A phenylalanine on one of the target's strands sits amid the site, with a helix on one side and charged and polar residues around the rim. The target is small nuclear ribonucleoprotein E from Eumalacostraca, and the binder is an antibody Fv. Every structure and binding effect here comes from computation, with no binder made or assayed.

Target sequence: MSYAGKPKVQKVMVQPINLIFRYLQSRARVQVWLYENQNLRIEGHIIGFDEYMNVMLDQAEEVHMKKGTRKTVGRILLKGDNITLIQNSNPEIDVSGGL

Starting design: VH: DVQLQESGPSLVKPSQTLSLTCSVTGDSLFMNFVSWIRKFPGNRLEYMGYVNFFDETNYNPSLKSRISITRDTSKNQYYLDLNSVTTEDTATYYCANYLFEYWGQGTLVTVSA VL: DIVLTQSPATLSVTPGNSVSLSCRASQSVSRFLHWYQQKSHESPRLLIKYASESVSGIPSRFSGSGSGTDFTLSINSVETEDFGMYFCQQDRSDLHTFGGGTKLEIK

Computed backbone of the complex, before any changes:
């Protein structure tokens, strides 16, 4: 049987899945770093994820790091294989106490 | 998309335990939490609590001594147990996902002797 | 607990007219306030999320505004299918709460 589903998630994501879940619970706005493009980050609210670390963002923006510009993209799905790092992009409105 | 459906008895006697099941089908991306909400006669809605992907629970403090929310991941089912019911627990009970975008159809539970 | 107070409790309107429904929070909920419609014998339906964000499949006559403690749901040119209950709900806090509702009925 193929190992692609379970081991792939463990090998690609370095952040624990429970941290991603905490970002969802707290309604934190996160910035997602992409594996293949260091000049583009995606920022948004996590509204769902699965065991393969695919992440659904809402109110998402493309953040173009060299130009310093933003482009609204709405609700998008990011494939777990493309995610390098997820971080809280706006600690001032961190709602950890509110969830 | 995801679909939720409540099931269980429609009549429960006072002092007994009300037990309901929420059956879920569809996209697991929307099921990181399952919440229970009830609507009383007179159209008042009350959040009861949730169980999450890690089996952690959060309960409305007004119900904390009587409520248990659990799940069975192999069946994609979520359970509500409310102990020691009274007639004031008569309500329509709903399950919903965390963002309350997807709701079950609701099930009316009457608590009567 | 964050208490949400909706007013008026009942709003009678002739179809074709516009209405506004109020929701006030006992403390700031920022933009974490959502609006639902519930018709007789149906489940609640999400109309507006995050105070003013539109929801796919909801008619454009529904709009929301406000932040902090004072929020408004507006319905332009009410249609007969719009009659029913309207609830606000906050998820700023761990204990999610609902407003008491506004009944929209035909005049």
């Amino acid at each position: 049987m193929s190992y692609a589903g379970k081991p792939k998630v463990q090998k690609v994501m370095v952040q624990p899945i429970n941290l991603i879940f905490r970002y969802l619970q707290s309604r934190a706005r996160v910035q997602v770093w992409l594996y293949e493009n260091q000049n583009l980050r995606i920022e948004g609210h996590i509204i769902g994820f699965d065991e393969y670390m695919n992440v659904m963002l809402d109110q998402a923006e493309e953040v173009h790091m060299k130009k310093g510009t933003r482009k609204t993209v709405g609700r998008i799905l990011l494939k777990g294989d493309n995610i390098t790092l997820i971080q809280n992009s706006n600690p001032e409105i961190d709602v950890s106490g509110g969830l | 998309d995801v679909q939720l459906q409540e099931s269980g008895p429609s009549l429960v006697k006072p002092s007994q335990t009300l037990s309901l099941t929420c059956s879920v089908t569809g996209d697991s991306l929307f099921m990181n939490f399952v919440s229970w909400i009830r609507k009383f006669p007179g159209n008042r809605l009350e959040y009861m609590g949730y169980v999450n992907f890690f089996d952690e629970t959060n309960y409305n403090p007004s119900l904390k001594s009587r409520i248990s929310i659990t799940r069975d991941t192999s069946k994609n089912q979520y359970y509500l147990d409310l102990n020691s019911v009274t007639t004031e627990d008569t309500a329509t009970y709903y399950c919903a996902n965390y963002l309350f975008e997807y709701w079950g159809q609701g099930t009316l539970v009457t608590v009567s002797a | 607990d964050i208490v949400l107070t909706q007013s008026p409790a009942t709003l009678s309107v002739t179809p074709g007219n516009s209405v506004s429904l109020s929701c006030r929070a006992s403390q700031s909920v920022s933009r974490f306030l959502h609006w639902y419609q519930q018709k007789s014998h149906e489940s609640p339906r999400l109309l507006i999320k995050y105070a003013s964000e539109s929801v796919s499949g909801i008619p454009s006559r529904f709009s929301g505004s406000g932040s902090g403690t004072d929020f408004t749901l507006s319905i332009n040119s009410v249609e007969t299918e719009d009659f029913g209950m309207y609830f606000c709900q906050q998820d700023r806090s761990d204990l999610h709460t609902f407003g008491g509702g506004t009944k929209l009925e035909i005049k």

Numbering runs sequentially along each chain. Binder residues are marked VH or VL, and unmarked residues belong to the target.

That phenylalanine is Phe49. In the starting design, our first baseline, it meets VH Leu29, VH Asn32 and VH Phe53. VH Phe33 and VH Phe54 lie against the helix around Phe21, VH Tyr98 reaches Leu24 and Arg27, and VH Leu99 covers Ile47. VL meets the rim at Arg27, Asp58 and Gln59.

What happens with serine in place of VH Met31? The variant is predicted to bind worse. The methionine has no lasting contact with the target, and the variant cannot be placed reliably, so the contacts offer no explanation.

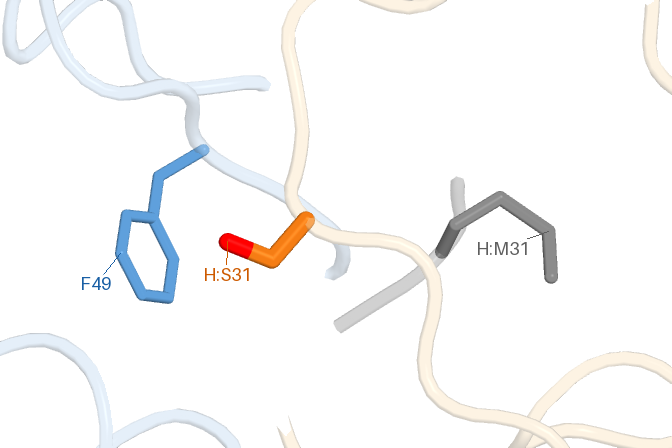
Serine in place of VH Met31, overlaid on the baseline pose near Phe49, with the old side chain gray, the new one orange and target residues blue. Throughout, dashed lines are the polar contacts of just the one model drawn; the text goes by what most predictions agree on, which may be fewer bonds.

How about glycine in place of VH Asn32, leucine in place of VH Glu56 and tryptophan in place of VH Tyr98? Together they are expected to reduce affinity, and the pose becomes uncertain. The original residues supply hydrogen bonds to the Phe49 backbone, the Gln25 backbone and Arg27, plus a salt bridge to Arg22. Losing any of these could matter.

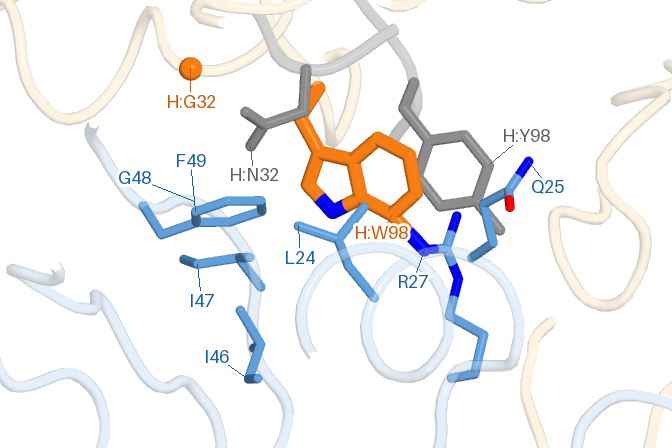
Tryptophan at VH 98 and glycine at VH 32, with Leu24, Gln25, Arg27 and Phe49.

Suppose we put asparagine in place of VH Phe33, arginine in place of VH Glu101 and lysine in place of VL Arg92? The set is computed to be unfavorable. No dependable pose emerges, but the old contacts suggest possible costs: the ring covering Phe21, Leu24 and Gln25 is gone, and a positive charge replaces the salt-bridge partner of Arg75.

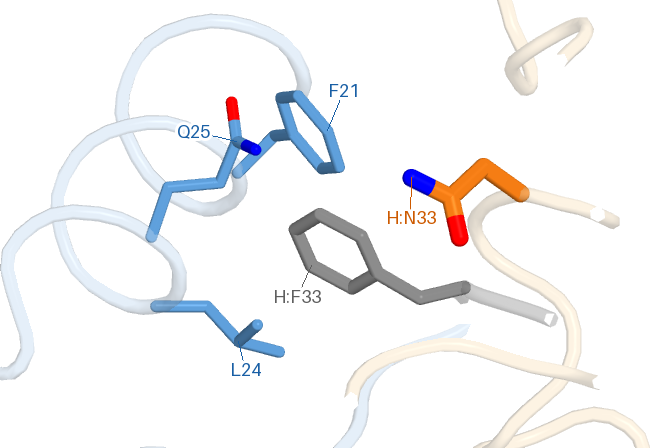
Asparagine at VH 33, with Phe21, Leu24 and Gln25.

What does lysine in place of VH Leu29 do? Binding is predicted to be worse, with no settled pose. Leucine nestles among Phe49, Asp50, Asn54 and Leu77. Although an aspartate is nearby, this partly nonpolar spot probably suits a compact hydrocarbon better than a long, charged side chain.

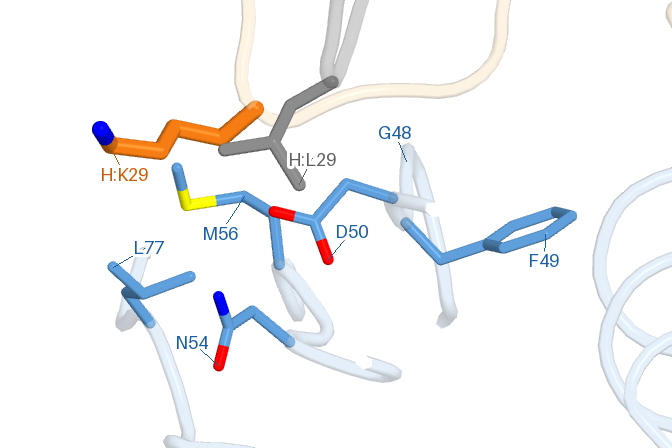
Lysine at VH 29, overlaid on the baseline pose among Phe49, Asp50, Asn54 and Leu77.

What if serine in place of VH Met31 comes with phenylalanine in place of VH Asn52 and methionine in place of VH Phe54? This is expected to enhance affinity, and all three edits enter the baseline. The new ring reaches Phe49 as well as Phe21, while the methionine only grazes Ile17, giving up Asn18 and Phe21. The pose shifts: VH Phe33 trades Gln25 for Phe49, VH Tyr50 settles against Phe21, and VH Asn32 loses its packing. Fuller cover of the target's rings plausibly helps, though no single edit can take the credit.

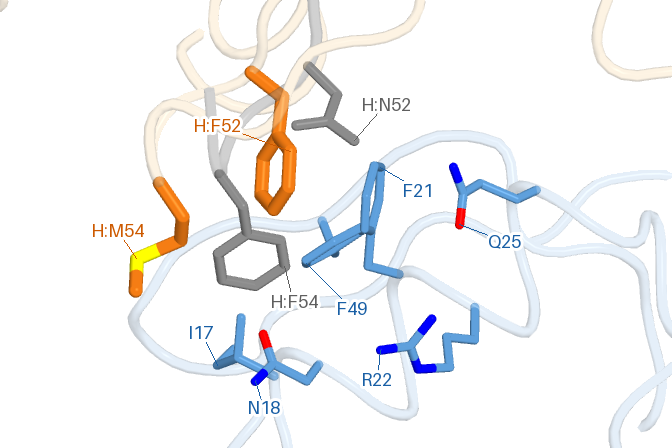
Phenylalanine at VH 52 and methionine at VH 54, with Ile17, Asn18, Phe21 and Phe49.

Where does glutamate in place of VH Tyr50 lead? It is computed to be strongly unfavorable, and the variant finds no convincing pose. Tyrosine rests against Phe21, and a carboxylate would likely be costly to bury beside that ring.

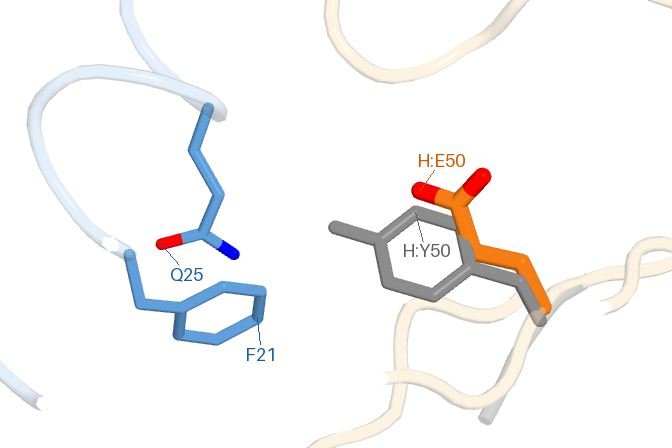
Glutamate at VH 50, overlaid on the baseline pose beside Phe21 and Gln25.

And isoleucine in place of VH Leu99? This variant is predicted to bind far better and becomes the baseline. Both side chains lie against Ile47, so the contacts do not explain so large a change. Branching nearer the backbone may improve the fit or steady the loop.

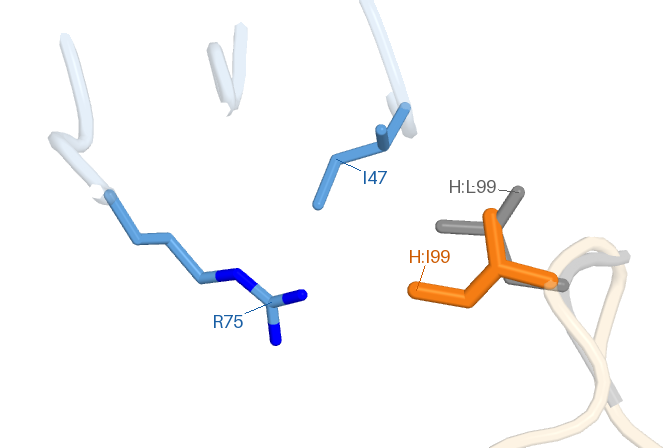
Isoleucine at VH 99, with Ile47 and Arg75.

What of tryptophan in place of VL Phe32 with tyrosine in place of VL His96? The pair is expected to reduce affinity. Tryptophan keeps Arg27 and His45, and tyrosine turns a glancing contact with Arg27 into packing and a hydrogen bond. However, VL Tyr50 loses its hold on His45, perhaps because the larger rings crowd this edge.

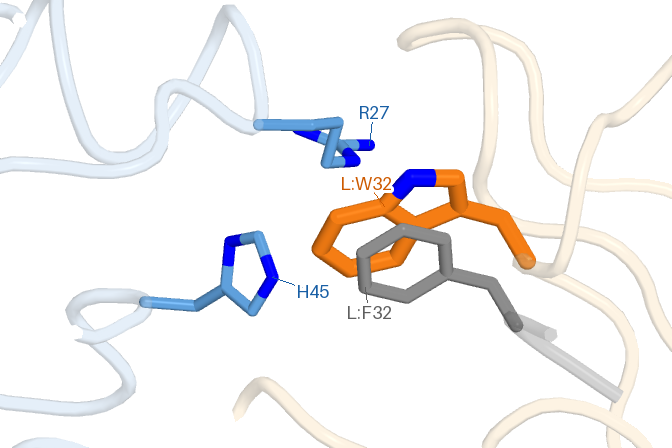
Tryptophan at VL 32, with Arg27 and His45.

How does the design fare with isoleucine in place of VH Leu29, tryptophan in place of VH Tyr98 and glycine in place of VL Phe32? It is predicted to bind much worse. Isoleucine keeps Phe49 and Asn54 but moves toward Val55 and Met56. Tryptophan drops the hydrogen bond to Arg27, glycine leaves Arg27 and His45 uncovered, and VL Tyr50 loses its hydrogen bonds to His45 and Asp58. A salt bridge gained between VL Asp91 and Arg27 apparently cannot compensate.

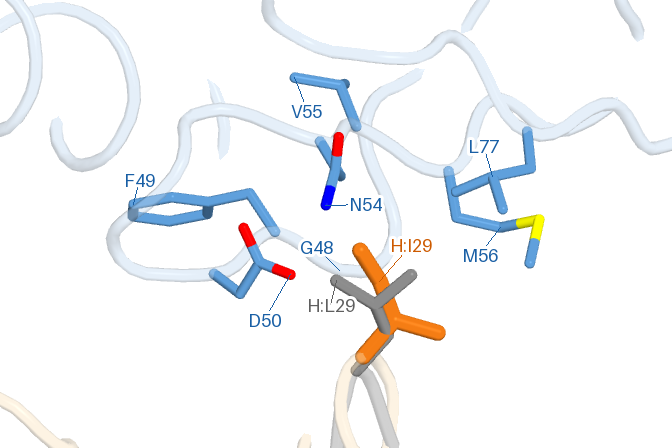
Isoleucine at VH 29, with Phe49, Asn54, Val55 and Met56.

What follows from threonine in place of VL Ser52? Predicted binding is about the same, and the baseline stays. Neither residue engages the target steadily. Elsewhere VH Met54 slips off Ile17, at no evident cost.

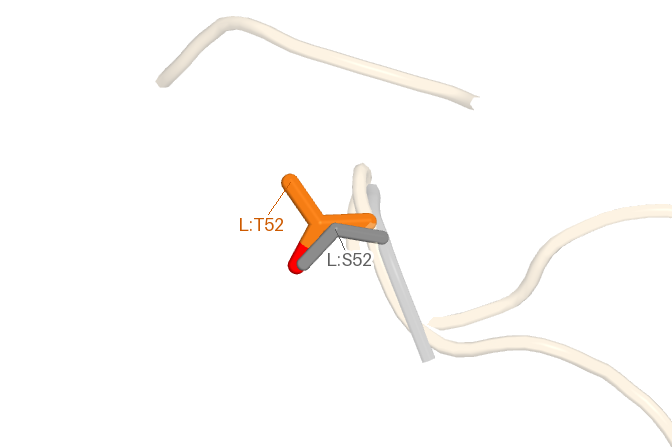
Threonine at VL 52, with no target residue close enough to draw.

What about going back to asparagine in place of VH Phe52 and phenylalanine in place of VH Met54? The exchange is computed to be roughly neutral and is not kept. Asparagine hardly reaches Phe21, but the restored ring takes over both Phe21 and Phe49. Apparently either position can cover them.

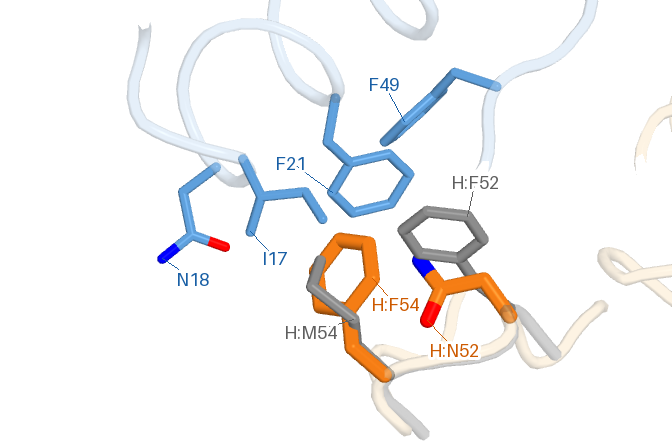
Asparagine at VH 52 and phenylalanine at VH 54, with Ile17, Phe21 and Phe49.

What comes of tryptophan in place of VH Phe52, leucine in place of VH Phe53 and isoleucine in place of VL Lys49? They are expected to reduce affinity sharply. Tryptophan adds Ile17, but leucine lets go of Phe49. Isoleucine forfeits the salt bridge to Asp58, and VL Tyr50 again loses its hydrogen bonds to His45 and Asp58. Either the added bulk or the weakened polar rim could be responsible.

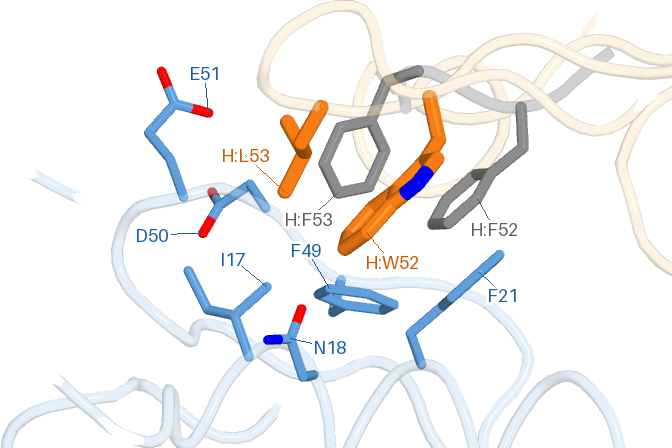
Tryptophan at VH 52 and leucine at VH 53, with Ile17, Phe21, Phe49 and Asp50.

Now, what if leucine in place of VH Phe53 is paired with glutamate in place of VL Lys49? Little change in affinity is expected, so the baseline stands. Leucine retains only Asp50. Lysine pairs with Asp58 while sitting near the like-charged Arg75, and glutamate simply reverses that arrangement. With opposite charges so close, either choice seems to earn both attraction and repulsion.

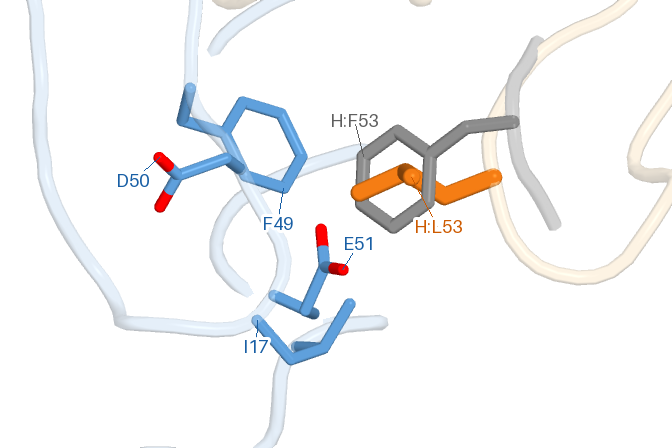
Leucine at VH 53, with Ile17, Phe49, Asp50 and Glu51.

What is the effect of phenylalanine in place of VH Leu29, proline in place of VH Tyr98 and tyrosine in place of VH Glu101? The combination is computed to be highly unfavorable, and its pose is unresolved. A ring may overfill leucine's niche by Phe49, proline cannot supply the hydrogen bond to Arg27, and tyrosine cannot form the salt bridge to Arg75. We cannot separate these costs.

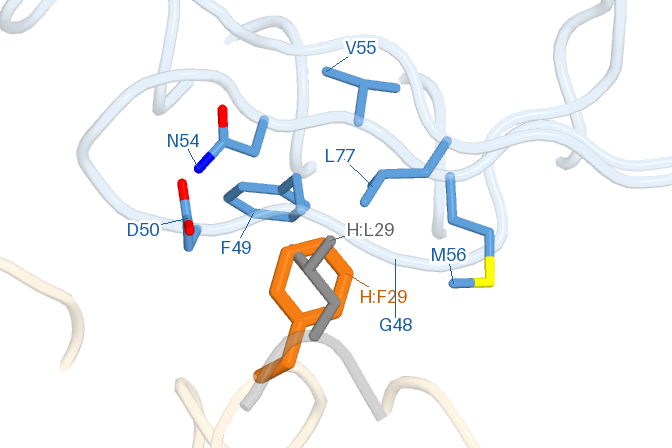
Phenylalanine at VH 29, with Phe49, Asn54, Met56 and Leu77.

How about leucine in place of VH Asn32 and phenylalanine in place of VH Tyr98? Worse binding is predicted. Leucine touches Asp50 but gives up the hydrogen bond to the Phe49 backbone. Phenylalanine still lies against Leu24 and Arg27, yet has no hydroxyl to bond with the arginine. Since packing survives, the missing hydrogen bonds are the likely cost.

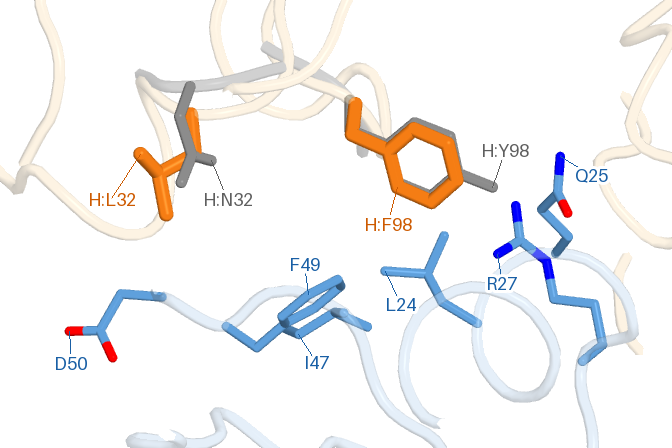
Leucine at VH 32 and phenylalanine at VH 98, with Leu24, Arg27, Phe49 and Asp50.

Suppose we try glycine in place of VH Met54, arginine in place of VH Tyr98 and glutamine in place of VL Asp91? Affinity is expected to fall greatly, and no trustworthy pose remains. Glycine has no side chain for Ile17. The other edits put a positive charge near Arg27 and remove a negative one, which could make that arginine hard to accommodate.

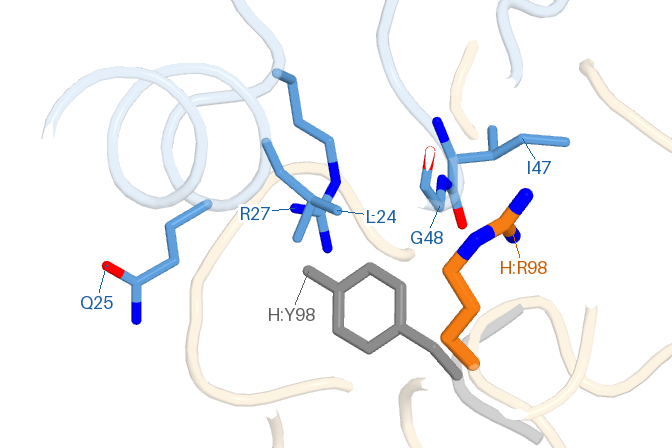
Arginine at VH 98, overlaid on the baseline pose near Leu24, Gln25 and Arg27.

What happens when leucine in place of VH Phe53 comes with glycine in place of VL Arg92? The variant is predicted to bind worse. Leucine keeps Phe49 and Asp50 this time, while glycine loses the hydrogen bond to the Ser26 backbone. VL Asp91 gains a salt bridge to Arg27, but VL Tyr50 leaves His45 and VH Phe30 leaves Arg75. The same leucine appeared in a neutral variant, so suspicion leans toward the glycine.

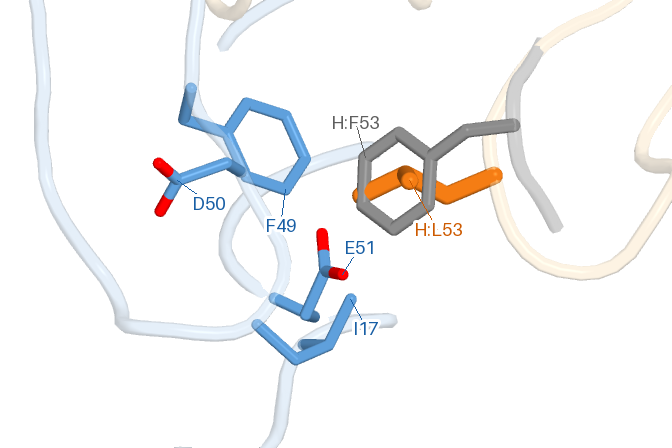
Leucine at VH 53, with Phe49, Asp50 and Glu51.

And methionine in place of VH Phe52 with glycine in place of VH Asp55? The pair is computed to be favorable and joins the baseline. Methionine keeps Phe21 and Phe49, and neither residue at VH 55 holds a steady contact. Around them, VH Phe53 gains Ile17, VH Met54 gains Phe21 and VH Leu29 gains Met56. A flexible side chain and a freer backbone may together let the loop settle closer.

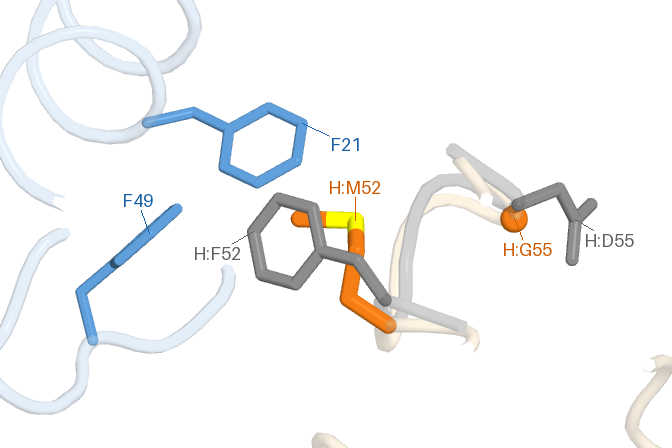
Methionine at VH 52 and glycine at VH 55, with Phe21 and Phe49.

This last baseline is the best design overall, predicted to bind far better than the start, with a confidently modelled interface. It carries VH Ser31, VH Met52, VH Met54, VH Gly55 and VH Ile99.

Final design: VH: DVQLQESGPSLVKPSQTLSLTCSVTGDSLFSNFVSWIRKFPGNRLEYMGYVMFMGETNYNPSLKSRISITRDTSKNQYYLDLNSVTTEDTATYYCANYIFEYWGQGTLVTVSA VL: DIVLTQSPATLSVTPGNSVSLSCRASQSVSRFLHWYQQKSHESPRLLIKYASESVSGIPSRFSGSGSGTDFTLSINSVETEDFGMYFCQQDRSDLHTFGGGTKLEIK

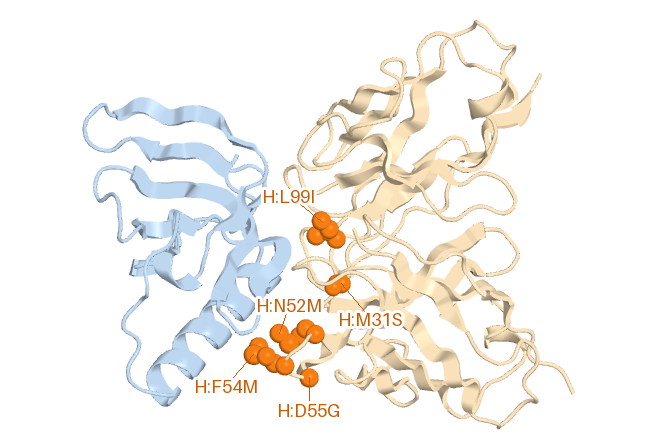
The final complex, with the target pale blue, the binder pale orange and side chains that differ from the start as orange spheres.

So what does this target want? The predictions favor broad nonpolar cover of Phe21 and Phe49, with aromatic rings at VH 33 and VH 50 and a pliable, methionine-bearing loop around VH Phe53. Beside these, they favor leucine at VH 29 and, most clearly, isoleucine at VH 99 against Ile47.

At the rim, they favor keeping polar partners, although this evidence comes from combined edits: VH Asn32 for the Phe49 backbone, VH Tyr98 for Arg27, VH Glu101 for Arg75, VL Arg92 for the Ser26 backbone, and VL Tyr50 for His45 and Asp58, with VL Phe32 alongside.

They argue against charges at VH 29 or VH 50, against giving up rim hydrogen bonds for more packing, and against edits that draw VL Tyr50 away from His45. Tryptophan also warrants caution, since every variant that introduces one is predicted to bind worse.